# Side-chain substitutions in a minibinder against an HPr kinase/phosphorylase domain

The surface covered by this binder is mostly helical, with a hydrophobic patch of leucine, methionine, alanine and valine bordered by polar side chains and exposed backbone. It belongs to an HPr(Ser) kinase/phosphorylase N-terminal domain-containing protein from a Clostridiales bacterium. All structures and outcomes described here were predicted by a model, and none was measured experimentally.

Target sequence: MTVNKAINSLSLEIINLTDGDRNIDGGYTGDLLSWVMGKAFYGDAWITIMSNVNILAVSSLLDFSCIILAENVEISDELKAMAAQKGINLLRSEKSSYTLCTELGKLL

Starting binder sequence: HPGDMTPAEVAAMVRRVVEAYMAENPRASREQALGVVVAYISDLLSDLSRAERYAFVDRHRGTILSATKETVAEVKRRKGLN

Computed backbone of the complex, before any changes:
């Protein structure tokens, strides 16, 4: 399962796409950086409603396959620009975190 | 160099980052402080390969989390904020 295939299967909005061929090796959902830092693994697709720039630092550090922003959360111009600068696949959906986890889990 | 840092050196670095941040942000939450620490470490490791960054994180994840939590609590205690 690649980021490109997940985008197509889940109808994800592309905010920034640097590497659509990146493999999705798992998933993690969480809205606290401390839990994400303690539990998520490299290659995870990270489903979250957090849209501050620190999510990009976490993704760079843990090397996620992508970030999927749930519930159509607002995205600042700064977040979009920094995702491009850091080479992070940043995606958005109107679906809830629960729905995204359920649908992504069927594809993995 | 980051690849050679011991747990004690990582904890000391995290403490310095949290203390510097909280000097300007005395009511910061643990989550806010952790975000700053992660941003700092992400920049520190920016020249390393993916494998090297993951080795660092695998080795020091617990230390990063515990040192952040403990330093925030200590700073707030010293300032009478909790």
């Amino acid at each position: 399962m690649t980021v490109n295939k997940a985008i197509n299967s889940l109808s994800l909005e592309i905010i920034n796409l640097t590497d659509g061929d990146r493999n999705i090796d798992g998933g993690y959902t969480g809205d606290l950086l401390s839990w994400v830092m303690g539990k998520a693994f490299y290659g995870d697709a990270w489903i979250t409603i957090m849209s501050n720039v620190n999510i990009l630092a976490v993704s760079s550090l843990l090397d996620f396959s992508c970030i999927i922003l749930a519930e159509n959360v607002e995205i600042s111009d700064e977040l979009k620009a920094m995702a491009a600068q850091k080479g992070i696949n940043l995606l958005r959906s109107e679906k809830s975190s629960y729905t995204l986890c359920t649908e992504l889990g069927k594809l993995l | 160099h980051p690849g050679d840092m011991t747990p004690a050196e990582v904890a000391a670095m995290v403490r310095r980052v949290v203390e510097a941040y909280m000097a300007e942000n005395p009511r910061a939450s643990r989550e806010q402080a952790l975000g700053v620490v992660v941003a700092y470490i992400s920049d520190l490791l920016s020249d390393l390969s993916r494998a090297e960054r993951y080795a660092f994180v695998d080795r020091h994840r617990g230390t990063i989390l515990s040192a952040t939590k403990e330093t925030v609590a200590e700073v707030k205690r010293r300032k009478g904020l909790n």

The 82-residue binder met the target with its second and third helices. Each step made one substitution in the running best, which at first was the starting design.

## Step 1: Y54H

Binder Tyr54, in helix 3, packed against target Tyr42 and Leu62 and hydrogen-bonded to their backbones. With Y54H, predicted affinity climbed sharply, and the variant became the running best.

Histidine kept the packing and a backbone hydrogen bond with target Tyr42, and exchanged Leu62 for packing and a hydrogen bond with Asp63. Elsewhere, binder Val38 gained contact with target Leu61, while binder Arg50 lost contact with Tyr42. The smaller ring probably fitted better while offering the carboxylate a donor.

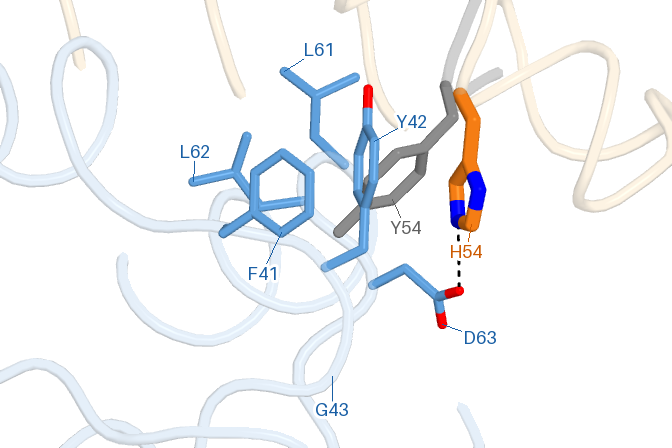
Y54H beside target Tyr42, Leu62 and Asp63, with the old side chain gray, the new one orange and target residues blue. The close-ups each come from a single predicted structure, whose polar contacts are dashed; some don't hold up in repeat predictions, and the text doesn't count them.

## Step 2: V36A

Binder Val36, in helix 2, had no steady target contact. The V36A variant was predicted to bind about as strongly as the running best and was not kept. Alanine only grazed target Asn54, suggesting that this position contributed little.

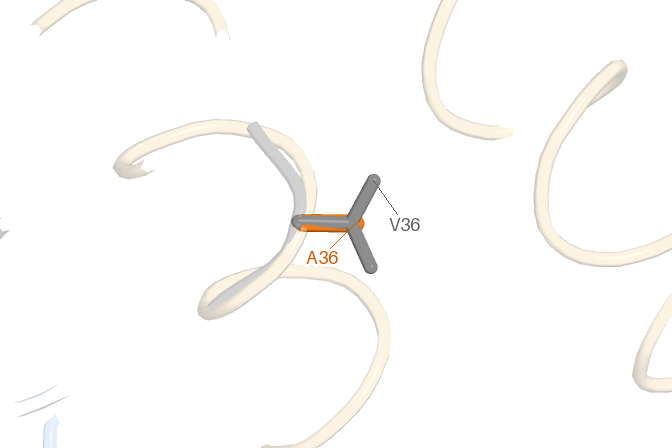
V36A, with no target residue near enough to draw.

## Step 3: E31K

Binder Glu31, in helix 2, packed against target Leu32 and Leu33 and hydrogen-bonded to the backbones of Leu33 and Ser34 and to the Ser34 side chain. Edited by E31K, the binder was expected to hold the target less strongly, so glutamate stayed.

Lysine merely brushed target Leu33. Binder Ile41 also lost its packing on target Leu61, and binder Arg61 its hydrogen bond to target Gly38. A carboxylate can accept hydrogen bonds from backbone NH groups at the start of a helix, a role that lysine, a donor, presumably could not fill.

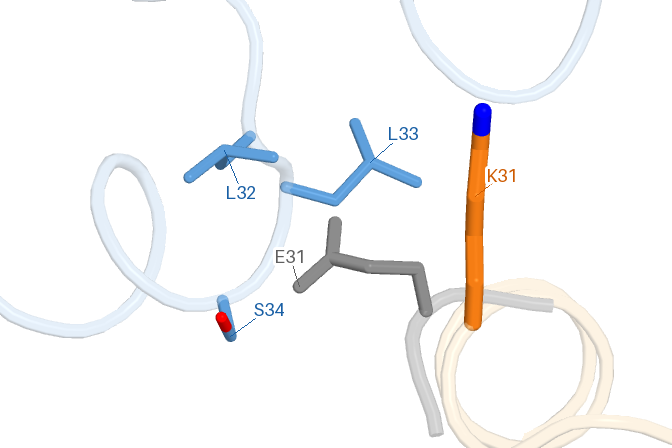
E31K beside target Leu32, Leu33 and Ser34.

## Step 4: R61I

Binder Arg61, in helix 3, packed on target Gly38 and hydrogen-bonded to the backbones of Met37, Gly38 and Ala40. Swapping in R61I gave a far weaker predicted binder, which was discarded.

The variant could not be placed on the target reliably. Isoleucine has neither the reach nor the donors of arginine, so it probably left those backbone carbonyls without a partner.

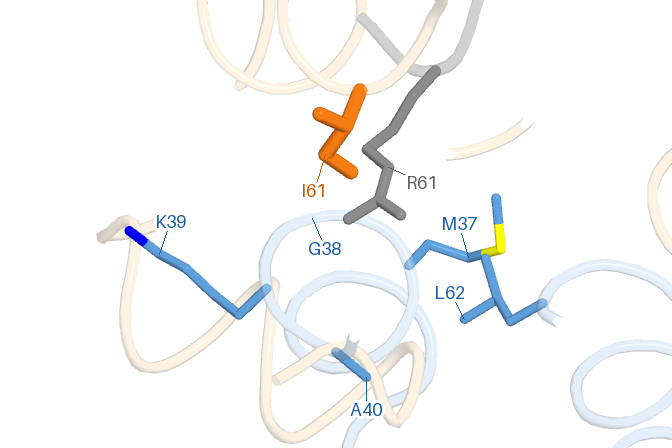
R61I laid onto the earlier design's pose, near target Met37, Gly38 and Ala40.

## Step 5: H54M

Binder His54 lay against target Tyr42 and Asp63, hydrogen-bonding with both. When H54M was made, computed affinity fell steeply, and histidine was retained.

No dependable binding mode emerged. Both histidine and tyrosine had offered a ring bearing a polar group, and flexible, nonpolar methionine likely failed for want of one or both features.

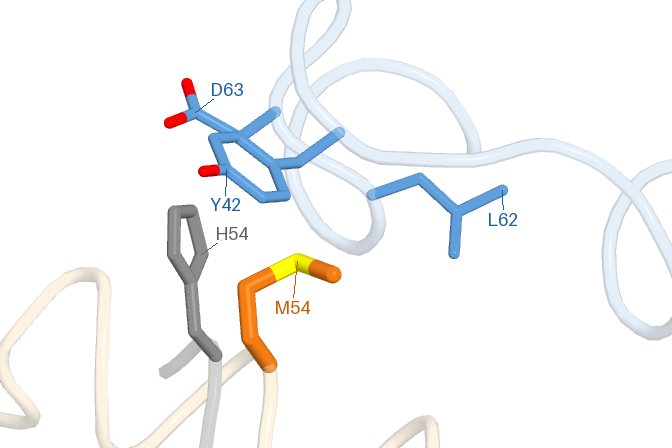
H54M beside target Tyr42, Leu62 and Asp63.

## Step 6: E31S

Binder Glu31 still packed and hydrogen-bonded along target Leu32 to Ser34. The E31S variant was predicted to bind much more weakly than the running best and was dropped.

Its position on the target was uncertain. Serine can accept hydrogen bonds but is short and uncharged. Together with the lysine result, this suggested that the site needed both reach and a good acceptor.

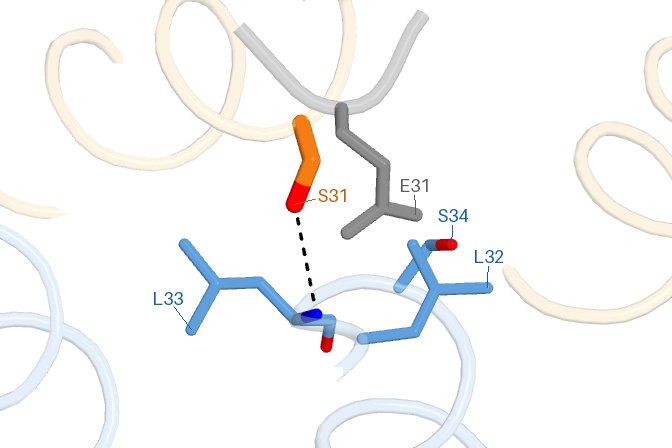
E31S beside target Leu32, Leu33 and Ser34.

## Step 7: A39T

Binder Ala39, in helix 2, made only glancing contact with target Ala57. Carrying A39T, the binder was expected to hold the target about as strongly, and the running best stood.

Threonine formed a hydrogen bond to target Asn54. Such a bond at the rim of an interface may do little more than replace one with water.

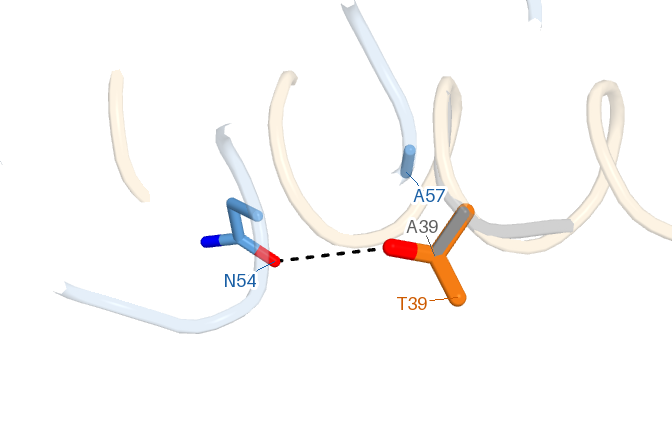
A39T beside target Asn54 and Ala57.

## Step 8: R50Y

Binder Arg50, in helix 3, packed on target Asp63 and formed a salt bridge with it, despite the like charge of target Arg22 nearby. Introducing R50Y left a far weaker binder in the prediction, so arginine remained.

The model found no convincing arrangement of the complex. Losing the salt bridge probably outweighed any relief from repulsion by Arg22.

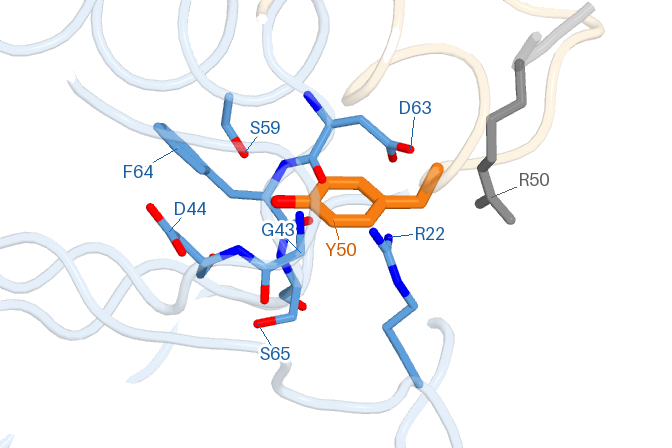
R50Y laid onto the earlier design's pose, near target Arg22, Asp63 and Phe64.

## Step 9: R53A

Binder Arg53, in helix 3, only skimmed target Ser60. With R53A, modelled affinity dropped sharply, and the substitution was rejected.

The variant had no well-defined placement, which so faint a contact did not explain. The arginine may have supported the binder's own structure or complemented the target's charge from a distance.

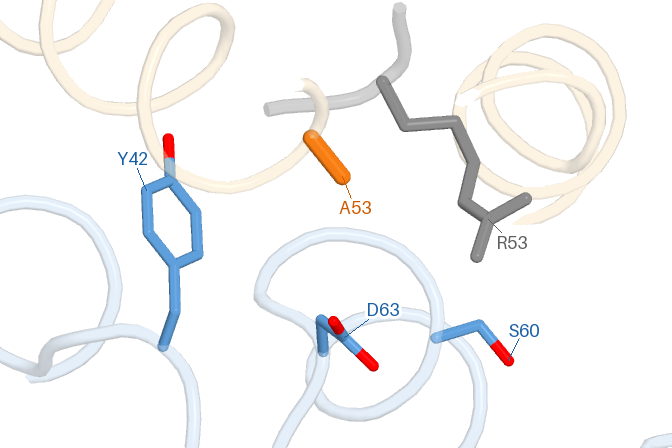
R53A laid onto the earlier design's pose, near target Tyr42, Ser60 and Asp63.

## Step 10: A39V

Binder Ala39 sat at the interface edge, just touching target Ala57. The A39V variant was computed to bind far more weakly than the running best and was set aside.

No reliable complex was obtained. Size alone seemed an unlikely cause, since similarly shaped threonine had been tolerated. Perhaps a branched side chain was acceptable here only if it could hydrogen-bond to target Asn54.

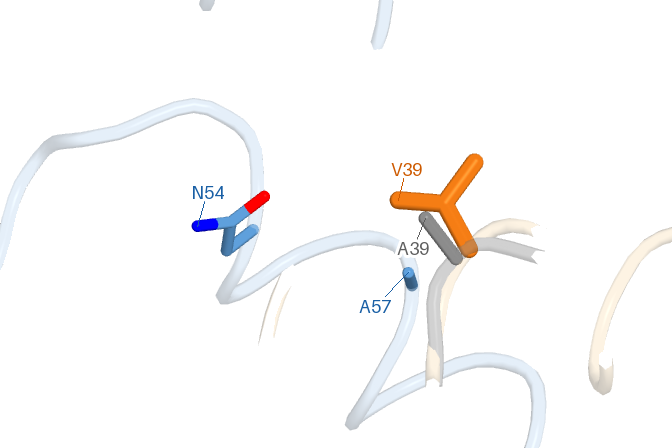
A39V beside target Asn54 and Ala57.

## Step 11: R50T

Binder Arg50 remained paired with target Asp63, close to Arg22. Edited by R50T, the binder was predicted to hold the target much less strongly, and the running best was unchanged.

Its docking was again uncertain. A small neutral residue had now fared like a large one, pointing to the positive charge, and perhaps the reach, of arginine.

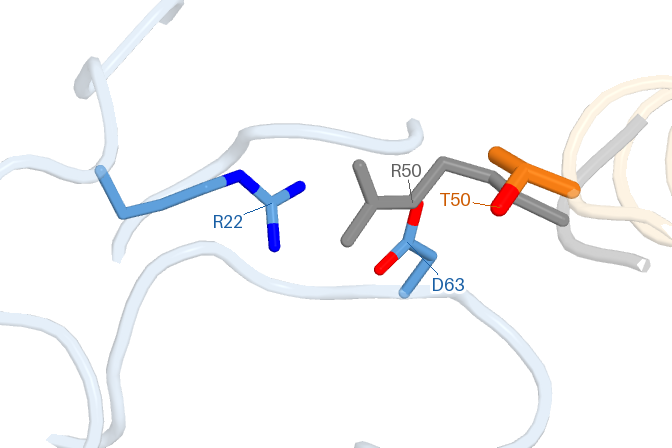
R50T beside target Arg22 and Asp63.

## Step 12: H1N

Binder His1, in the N-terminal loop, made no lasting contact with the target. Swapping in H1N left predicted binding much like that of the running best, so it was not adopted. Asparagine made no steady contact either, consistent with a position outside the interface.

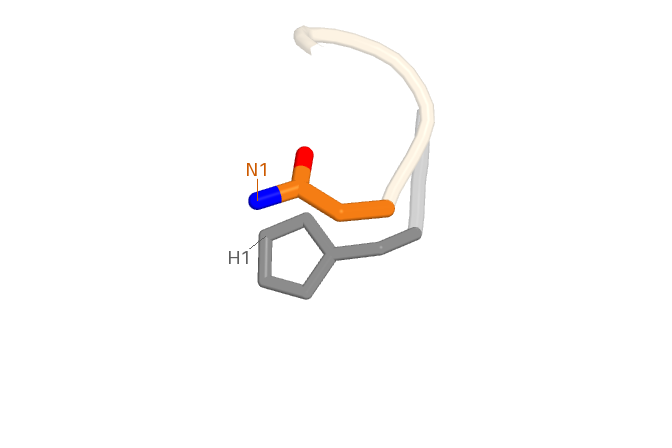
H1N, with no target residue within drawing range.

## Step 13: S42D

Binder Ser42, in helix 2, packed on target Ala57. When S42D was made, predicted affinity rose, and this variant became the running best.

Aspartate kept that packing and added a hydrogen bond to target Ser60 and a salt bridge to target Lys86. Binder Arg53 also began to hydrogen-bond with Ser60. The carboxylate apparently reached polar partners that serine had left unused.

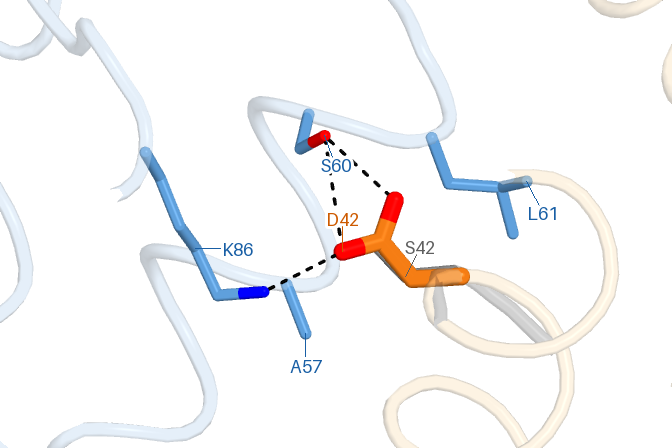
S42D beside target Ala57, Ser60, Leu61 and Lys86.

## Step 14: A39G

In the new running best, binder Ala39 lightly touched target Asn54 and Ala57. The A39G variant was predicted to bind about as strongly and was not carried forward. Glycine still grazed Ala57, suggesting that the alanine methyl group had added little.

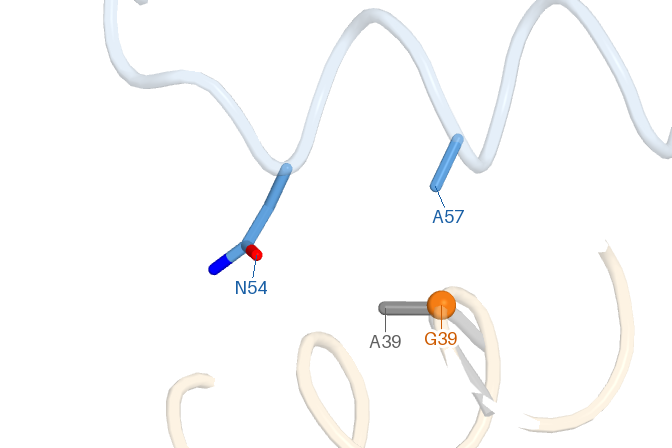
A39G beside target Asn54 and Ala57.

## Step 15: L45F

Binder Leu45, in helix 2, had marginal contact with target Leu61. With L45F, the binder was expected to hold the target about as well, and leucine stayed.

Phenylalanine found no steady target contact. Binder Val57 and Arg61 gained packing on target Leu62 and Gly38, respectively, while binder Arg53 lost hydrogen bonding to target Ser60. These shifts may have offset one another.

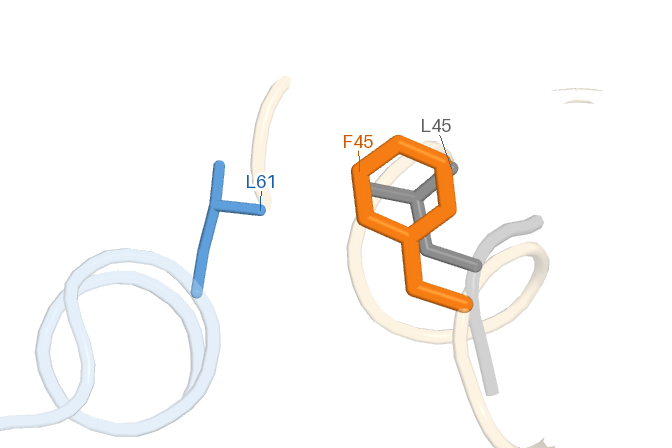
L45F beside target Leu61.

## Step 16: L65S

Binder Leu65, in helix 3, packed on target Ser34 and Met37. Introducing L65S gave predicted binding similar to that of the running best, which stood.

Serine kept only a faint contact with Met37. The lost packing was evidently dispensable, perhaps because it lay at the periphery.

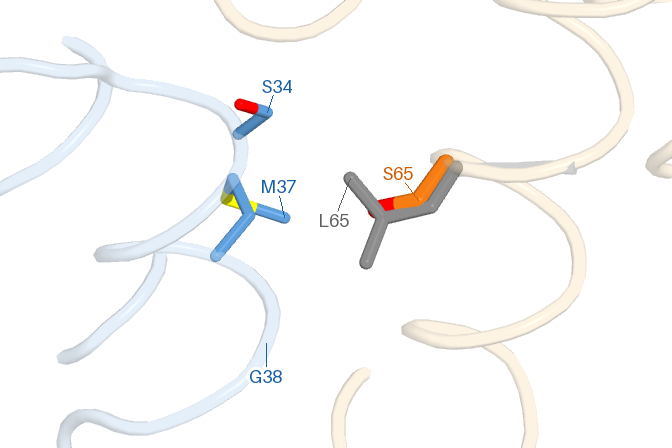
L65S beside target Ser34, Met37 and Gly38.

## What the predictions favor

The best design overall carried Y54H/S42D. It had a confidently modelled interface and was predicted to bind far better than the starting design.

Final binder sequence: HPGDMTPAEVAAMVRRVVEAYMAENPRASREQALGVVVAYIDDLLSDLSRAERHAFVDRHRGTILSATKETVAEVKRRKGLN

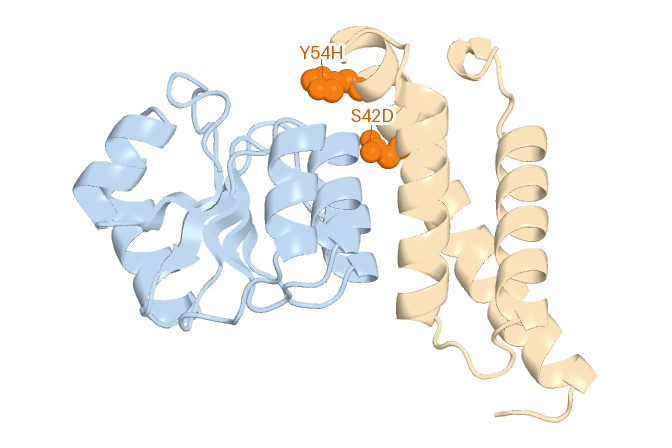
The whole final complex, with the target pale blue, the binder pale orange and side chains that differ from the start as orange spheres.

The predictions favored a hydrophobic center ringed by well-matched polar groups. Binder Leu34, Val38, Ile41 and Val57 covered target Leu33, Met37, Ala57, Val58 and Leu61, although none of these binder positions was varied.

Around that center, the binder did best with a long carboxylate at 31 for target Leu33 and Ser34, and a short one at 42 for Ser60 and Lys86. Target Asp63 favored a positive charge at binder position 50 and a small hydrogen-bonding ring at 54. Arginine suited binder position 53, beside target Ser60, and position 61, facing the backbone of Met37, Gly38 and Ala40.

Binder positions 1, 36, 45 and 65 tolerated the substitutions tried, without predicted gain, as did position 39 with threonine or glycine. The predictions argued against valine at 39, charge reversal or shortening at 31, and replacement of the polar groups at 50, 53, 54 and 61 with side chains unable to make the same bonds.